Mutations in a minibinder against a DUF1659 domain-containing protein

The target was a DUF1659 domain-containing protein from Bacillales.

Target sequence: MTPETTSLQLVFEDGVDELGNPIFYSRRFNNINVEASDDDIQTIASALASLSADALSGATRRNDYSLLPVESD

Starting binder sequence: SDEEAMARALFVFYSKKELEEIYKTYSDEDLEEAQRIAIDAARGKVSEKEVAEKTKGFSPELRQFAQVAKVGVLAQ

Predicted starting complex, target first:
Amino acid sequence: MTPETTSLQLVFEDGVDELGNPIFYSRRFNNINVEASDDDIQTIASALASLSADALSGATRRNDYSLLPVESD
Amino acid sequence: SDEEAMARALFVFYSKKELEEIYKTYSDEDLEEAQRIAIDAARGKVSEKEVAEKTKGFSPELRQFAQVAKVGVLAQ
């Protein structure tokens, strides 16, 4: 089953606060090709991380599947 | 190869239909220049300022195409 949509969320760590807790922020790419493999997406996420001074803490692929037509409320 | 690496990134960020439209919209010369700039930037041969100057006349779409291609070369 092919997803209706795919997105990629990257989470970066931007240092620590005064209490020593890590500070996180994220970037989301909403129009990822639904047919792109997980391996290719992971490789691209690593390359995107190399462009940042901040450490990549997480990378998540989200696939949304349409099971039934749903009318908007 | 650089070509294969760029294509991989392009396929991640664009659908097949979107890529077909880009290849119809832009000349081979514009696409080749975007890809050359992407390779040079990924390899550290040009700075971000130089990239901005070299892509100053590019549409926003062609600039994004170049950035995606650069990510592909970095992913090698």

All structures and binding outcomes described here were predicted by computation, and none was measured.

(1) The first mutant carried arginine in place of Gln64, a residue in helix 5 of the binder with no steady target contact. Set against the starting design, it was a stronger predicted binder and became the baseline. Arg64 formed no lasting contact either, and the binder's Ala75 lost its packing against target Thr43, so the contacts did not explain the gain.

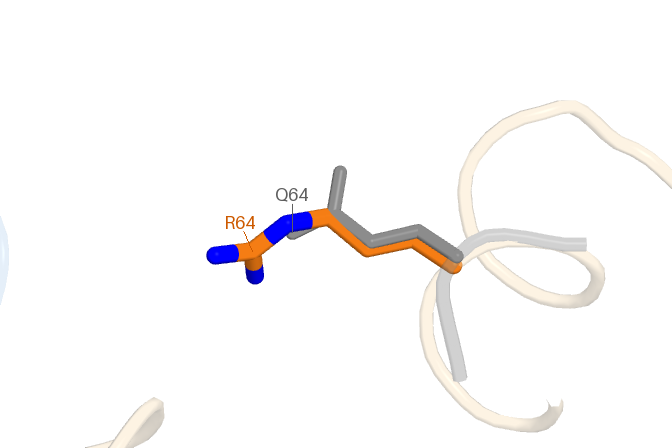
Arginine (orange) in place of Gln64 (gray), with no target residue (blue in these close-ups) near enough to be drawn. Here and below, any dashes link polar atoms that lie close in one sampled model; a bond that most other predictions lack is treated as absent in the text.

(2) This mutant combined alanine in place of Phe11, methionine in place of Val12 and leucine in place of Ala75. In helix 1, Phe11 and Val12 had formed backbone hydrogen bonds with target Asn33, and Val12 had nestled among Ile32, Asp40, Ile41 and Ile44. Ala75, in helix 5, had grazed target Thr43, Ile44 and Ala47. Modelled binding dropped sharply, and the baseline was kept. The mutant could not be placed reliably on the target, and no single mutation could be blamed.

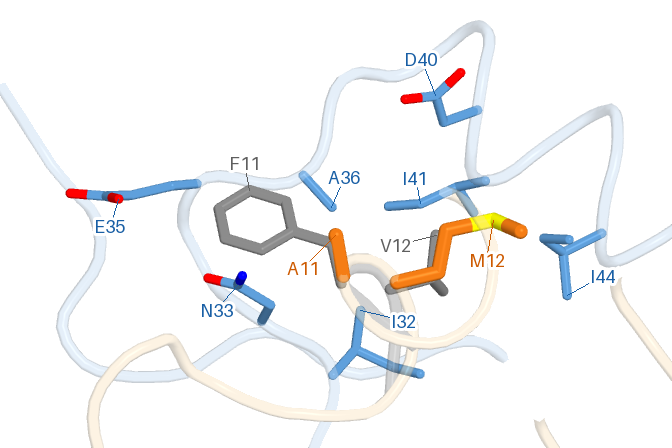
Methionine in place of Val12 and alanine in place of Phe11, overlaid on the baseline pose near target Ile32, Asn33, Asp40 and Ile44.

(3) Tyrosine was tested alone in place of Val12, which had rested against target Ile32, Asp40, Ile41 and Ile44. The mutant was predicted to lose much of its affinity and was set aside. No dependable bound arrangement emerged. The phenol ring was probably too large for the space that valine occupied.

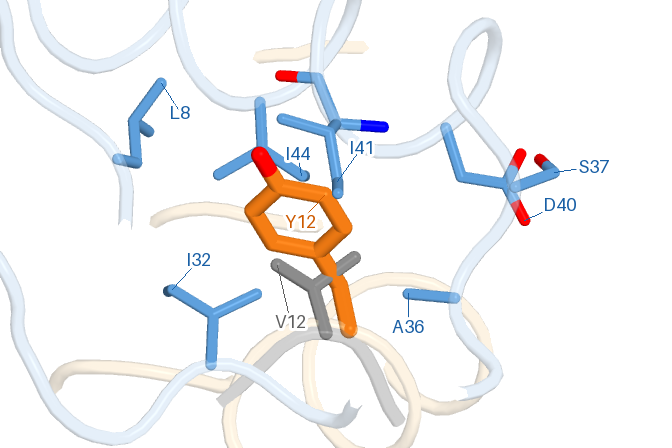
Tyrosine in place of Val12, overlaid on the baseline pose near target Ile32, Asp40, Ile41 and Ile44.

(4) Leucine was introduced in place of Ile37, a helix 3 residue with no persistent target contact. Predicted binding was essentially preserved, and the baseline retained isoleucine. Leu37 also stayed out of contact, consistent with a mild exchange of similar hydrophobic side chains outside the interface.

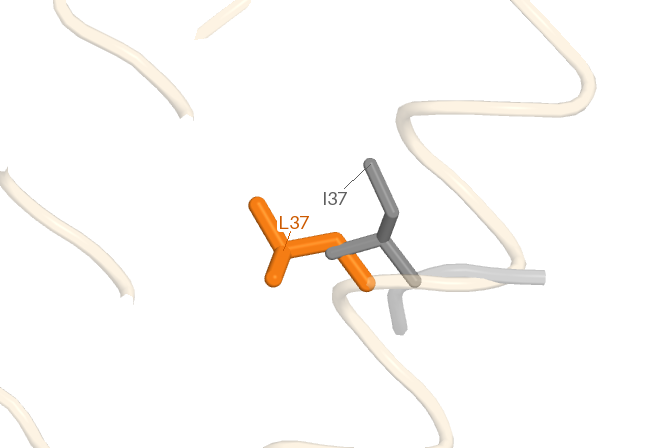
Leucine in place of Ile37, with no target residue near enough to be drawn.

(5) The next mutant had isoleucine in place of Phe11, whose link to the target had been a backbone hydrogen bond with Asn33. Compared with the baseline, it was a far weaker predicted binder and was not retained. Ile11 kept that bond, so the contacts left the loss unexplained. A flat ring may have suited this position in helix 1 better than an aliphatic side chain.

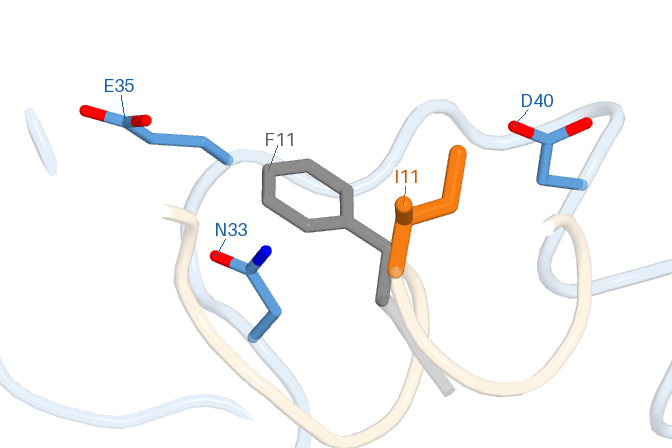
Isoleucine in place of Phe11, beside target Asn33, Glu35 and Asp40.

(6) Histidine in place of Val12, serine in place of Lys16 and methionine in place of Leu74 were tested together. Val12 had sat against the target's cluster of isoleucines, Lys16 in helix 2 had brushed target Asn33, and Leu74 in helix 5 had leaned on target Leu51. Binding fell steeply in the prediction, and the baseline stood. The binder's position on the target became uncertain. A larger, polar residue at position 12 was a plausible cause, although the mutations were not separated.

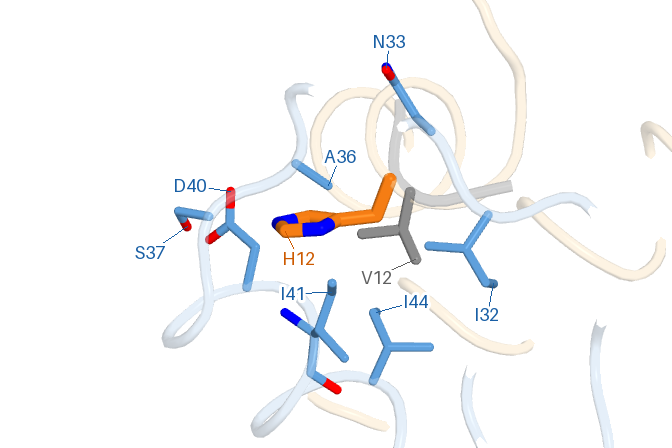
Histidine in place of Val12, overlaid on the baseline pose near target Ile32, Asn33, Asp40, Ile41 and Ile44.

(7) This mutant carried valine in place of Phe11, tyrosine in place of Val12 and isoleucine in place of Tyr14, in the loop after helix 1. Each original residue had formed a backbone hydrogen bond with target Asn33. A large loss of affinity was predicted, and the mutations were discarded. No credible complex was obtained. Tyr12 had been enough to produce such a result in mutant 3, so the effects of the other two could not be judged.

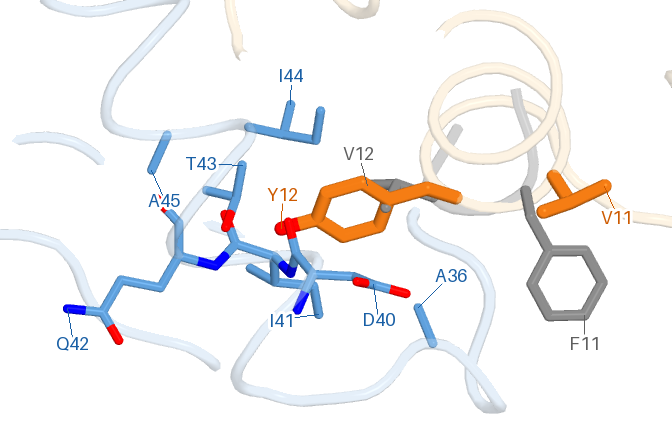
Tyrosine in place of Val12 and valine in place of Phe11, overlaid on the baseline pose near target Ala36, Asp40, Ile41 and Ile44.

(8) Leucine was put in place of Val12, the residue seated among target Ile32, Asp40, Ile41 and Ile44. Computed binding was severely impaired, and valine was kept. The mutant had no well-defined position on the target. Leucine is also hydrophobic but is one carbon larger and branches farther from the backbone, which suggested that this site selected for size and shape.

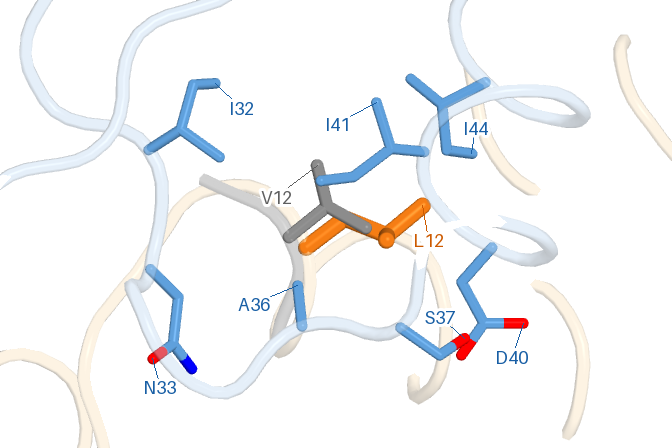
Leucine in place of Val12, overlaid on the baseline pose near target Ile32, Asp40, Ile41 and Ile44.

(9) Phenylalanine was introduced in place of Gln67, a helix 5 residue with no steady target contact. Set against the baseline, the mutant was a far stronger predicted binder, and Phe67 was carried forward with Arg64. The new ring packed against target Leu48 and Leu51. It probably buried more of the hydrophobic helix face already touched by the binder's Val71 and Leu74, a surface that polar glutamine was poorly suited to cover.

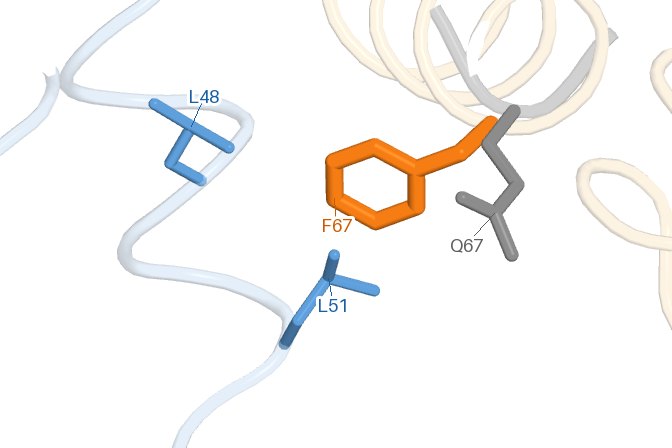
Phenylalanine in place of Gln67, beside target Leu48 and Leu51.

(10) Alanine was tested in place of Leu74, which had lain against target Leu51. Modelled binding dropped, and leucine was retained. Ala74 still touched Leu51 and the binder's Lys70 gained contact with it, but Phe67 no longer packed against that residue. The shorter side chain may have let helix 5 settle differently, covering the patch less well.

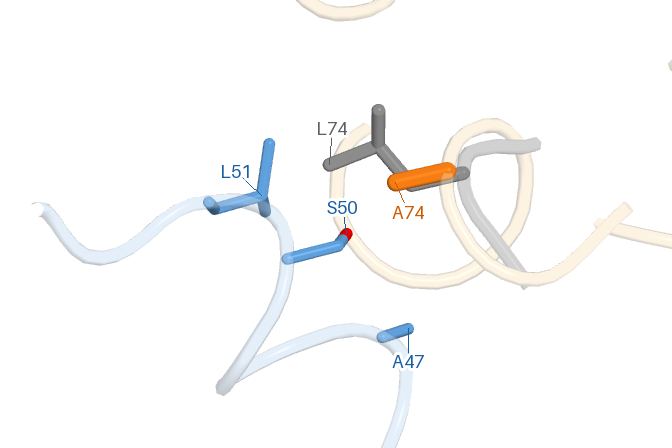
Alanine in place of Leu74, beside target Ala47, Ser50 and Leu51.

(11) This mutant combined valine in place of Arg8, valine in place of Phe67 and phenylalanine in place of Leu74. Arg8, in helix 1, had packed against target Asp40, Phe67 against Leu48 and Leu51, and Leu74 against Leu51. The mutant was expected to lose a great deal of affinity, and the baseline was unchanged. Val8 touched target Asp40 and Ile44, and Phe74 reached Ala47, Ser50 and Leu51, but Val67 made no stable contact. Loss of the ring at position 67 probably contributed, given mutant 9, though its share was not isolated.

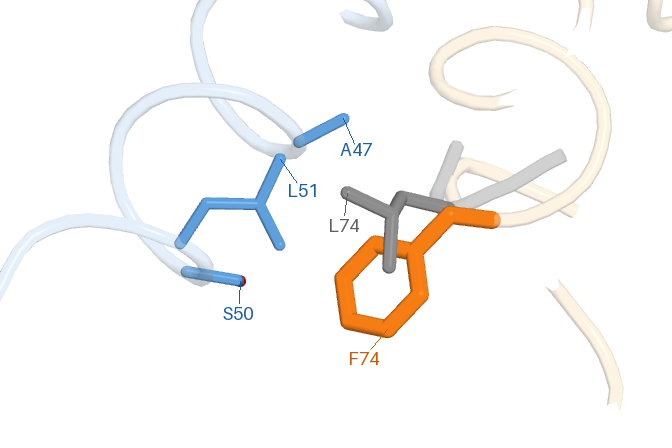
Phenylalanine in place of Leu74, beside target Ala47, Ser50 and Leu51.

(12) Glycine in place of Ala5, histidine in place of Phe11 and aspartate in place of Arg43 were tested together. Ala5 in helix 1 and Arg43 in helix 3 had lacked steady target contacts, while Phe11 had made its backbone hydrogen bond with target Asn33. Predicted binding was improved, and all three mutations entered the baseline. His11 kept the backbone bond, added another hydrogen bond to Asn33 and packed against target Ala36, while the binder's Arg8 gained contact with target Ile44. Gly5 and Asp43 did not engage the target. A ring capable of hydrogen bonding plausibly suited the polar Asn33, but the gain could be assigned only to the set.

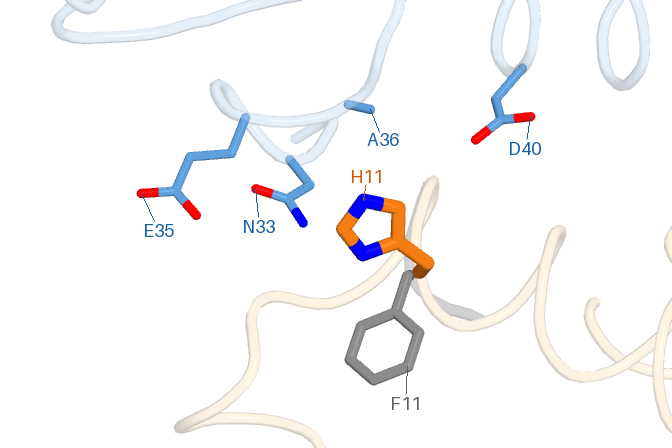
Histidine in place of Phe11, beside target Asn33, Glu35, Ala36 and Asp40.

(13) The next mutant had glutamine in place of Tyr14, the loop residue with a backbone hydrogen bond to target Asn33. Relative to the baseline, it was a much weaker predicted binder and was dropped. Gln14 only grazed Asn33, and the binder's Arg8 lost its packing with target Ile44. The tyrosine side chain may have held the loop in the shape needed for the backbone bond.

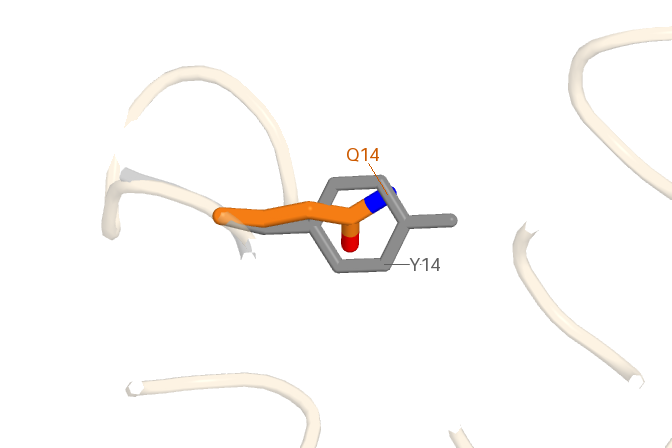
Glutamine in place of Tyr14, with no target residue near enough to be drawn.

(14) Alanine was put in place of Val12, which in this baseline touched target Ile32, Asp40 and Ile44 and bonded backbone to backbone with Asn33. Computed binding fell sharply, and valine was kept. Ala12 preserved the backbone bond but lost the packing. Elsewhere in the binder, His11 lost its additional bond to target Asn33, Arg8 its contact with Ile44, and Phe13 a contact with Leu48. Alanine appeared to underfill a site that larger residues overfilled, loosening the neighbouring contacts.

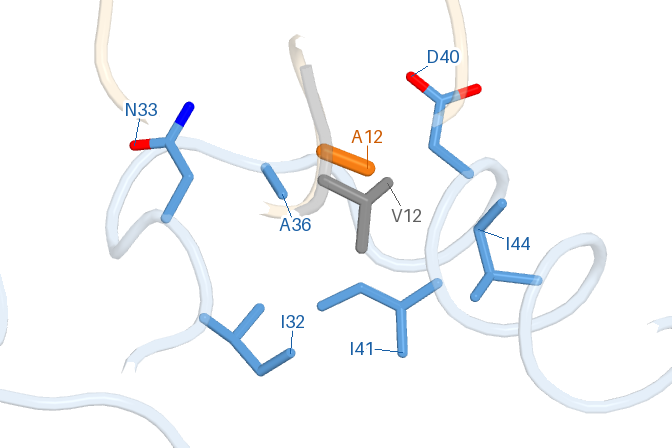
Alanine in place of Val12, beside target Ile32, Asn33, Asp40 and Ile44.

(15) Valine was introduced in place of Phe13, whose ring at the end of helix 1 had contacted target Phe29, Ile32, Ile44 and Leu48. The mutant was predicted to lose much of its affinity and was not kept. Val13 made only glancing contacts. The binder's Val12 exchanged target Ile32 for Ile41, Arg8 lost its contact with Ile44, and His11 lost its additional bond to Asn33. Valine was probably too short to span the hydrophobic surface between the target's strand and helix.

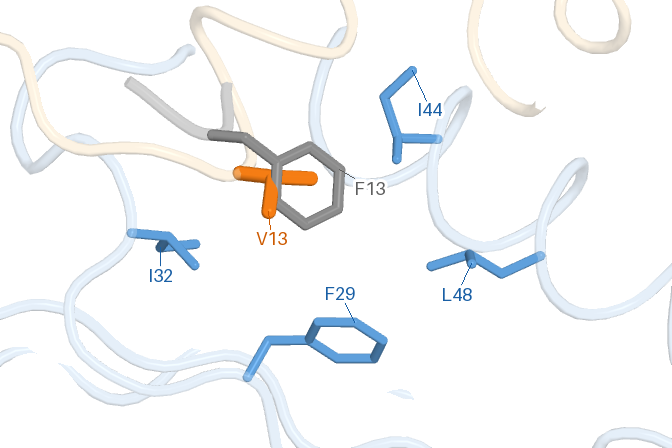
Valine in place of Phe13, beside target Phe29, Ile32, Ile44 and Leu48.

(16) This mutant carried leucine in place of His11, histidine in place of Tyr14 and tyrosine in place of Ala75. His11 and Tyr14 had hydrogen bonded with target Asn33, His11 had also touched Ala36, and Ala75 had skimmed Thr43, Ile44 and Ala47. Predicted binding was greatly impaired, and the baseline stood. No reliable bound structure resulted. Weaker bonding around Asn33 or crowding at position 75 could have contributed, but these possibilities were not distinguished.

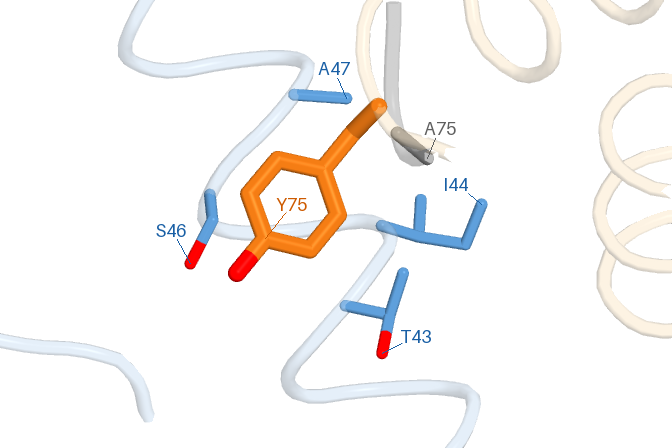
Tyrosine in place of Ala75, with target Thr43, Ile44, Ser46 and Ala47.

The best design overall was mutant 12, which differed from the start by Gly5, His11, Asp43, Arg64 and Phe67. It was predicted to bind far better than the starting design, and its interface was modelled with confidence.

Final binder sequence: SDEEGMARALHVFYSKKELEEIYKTYSDEDLEEAQRIAIDAADGKVSEKEVAEKTKGFSPELRRFAFVAKVGVLAQ

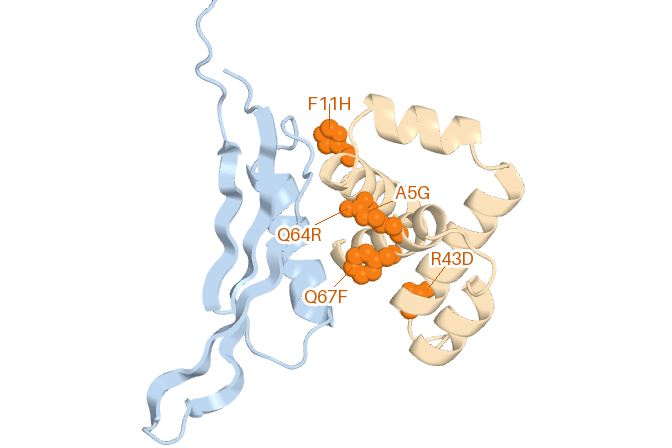
The whole final complex, with the target in pale blue, the binder in pale orange and the side chains that differ from the start as orange spheres.

The predictions favored a binder that covered the target's hydrophobic surface at Phe29, Ile32, Ile44, Leu48 and Leu51 while hydrogen bonding with Asn33. In helix 1 of the binder, this called for compact, branched valine at position 12 and a large hydrophobic side chain, phenylalanine, at 13. Rings were favored at positions 11 (histidine or phenylalanine) and 14 (tyrosine), which joined Val12 in backbone bonding with Asn33. Arg8 formed a salt bridge with target Asp40 in the final design, although it was never mutated alone. In helix 5, the favored arrangement was phenylalanine at 67 and leucine at 74, flanking the untested Val71 and covering target Leu48 and Leu51. The predictions argued against enlarging or shrinking Val12, shortening Phe13 or Leu74, and placing isoleucine at position 11 or glutamine at 14 or 67.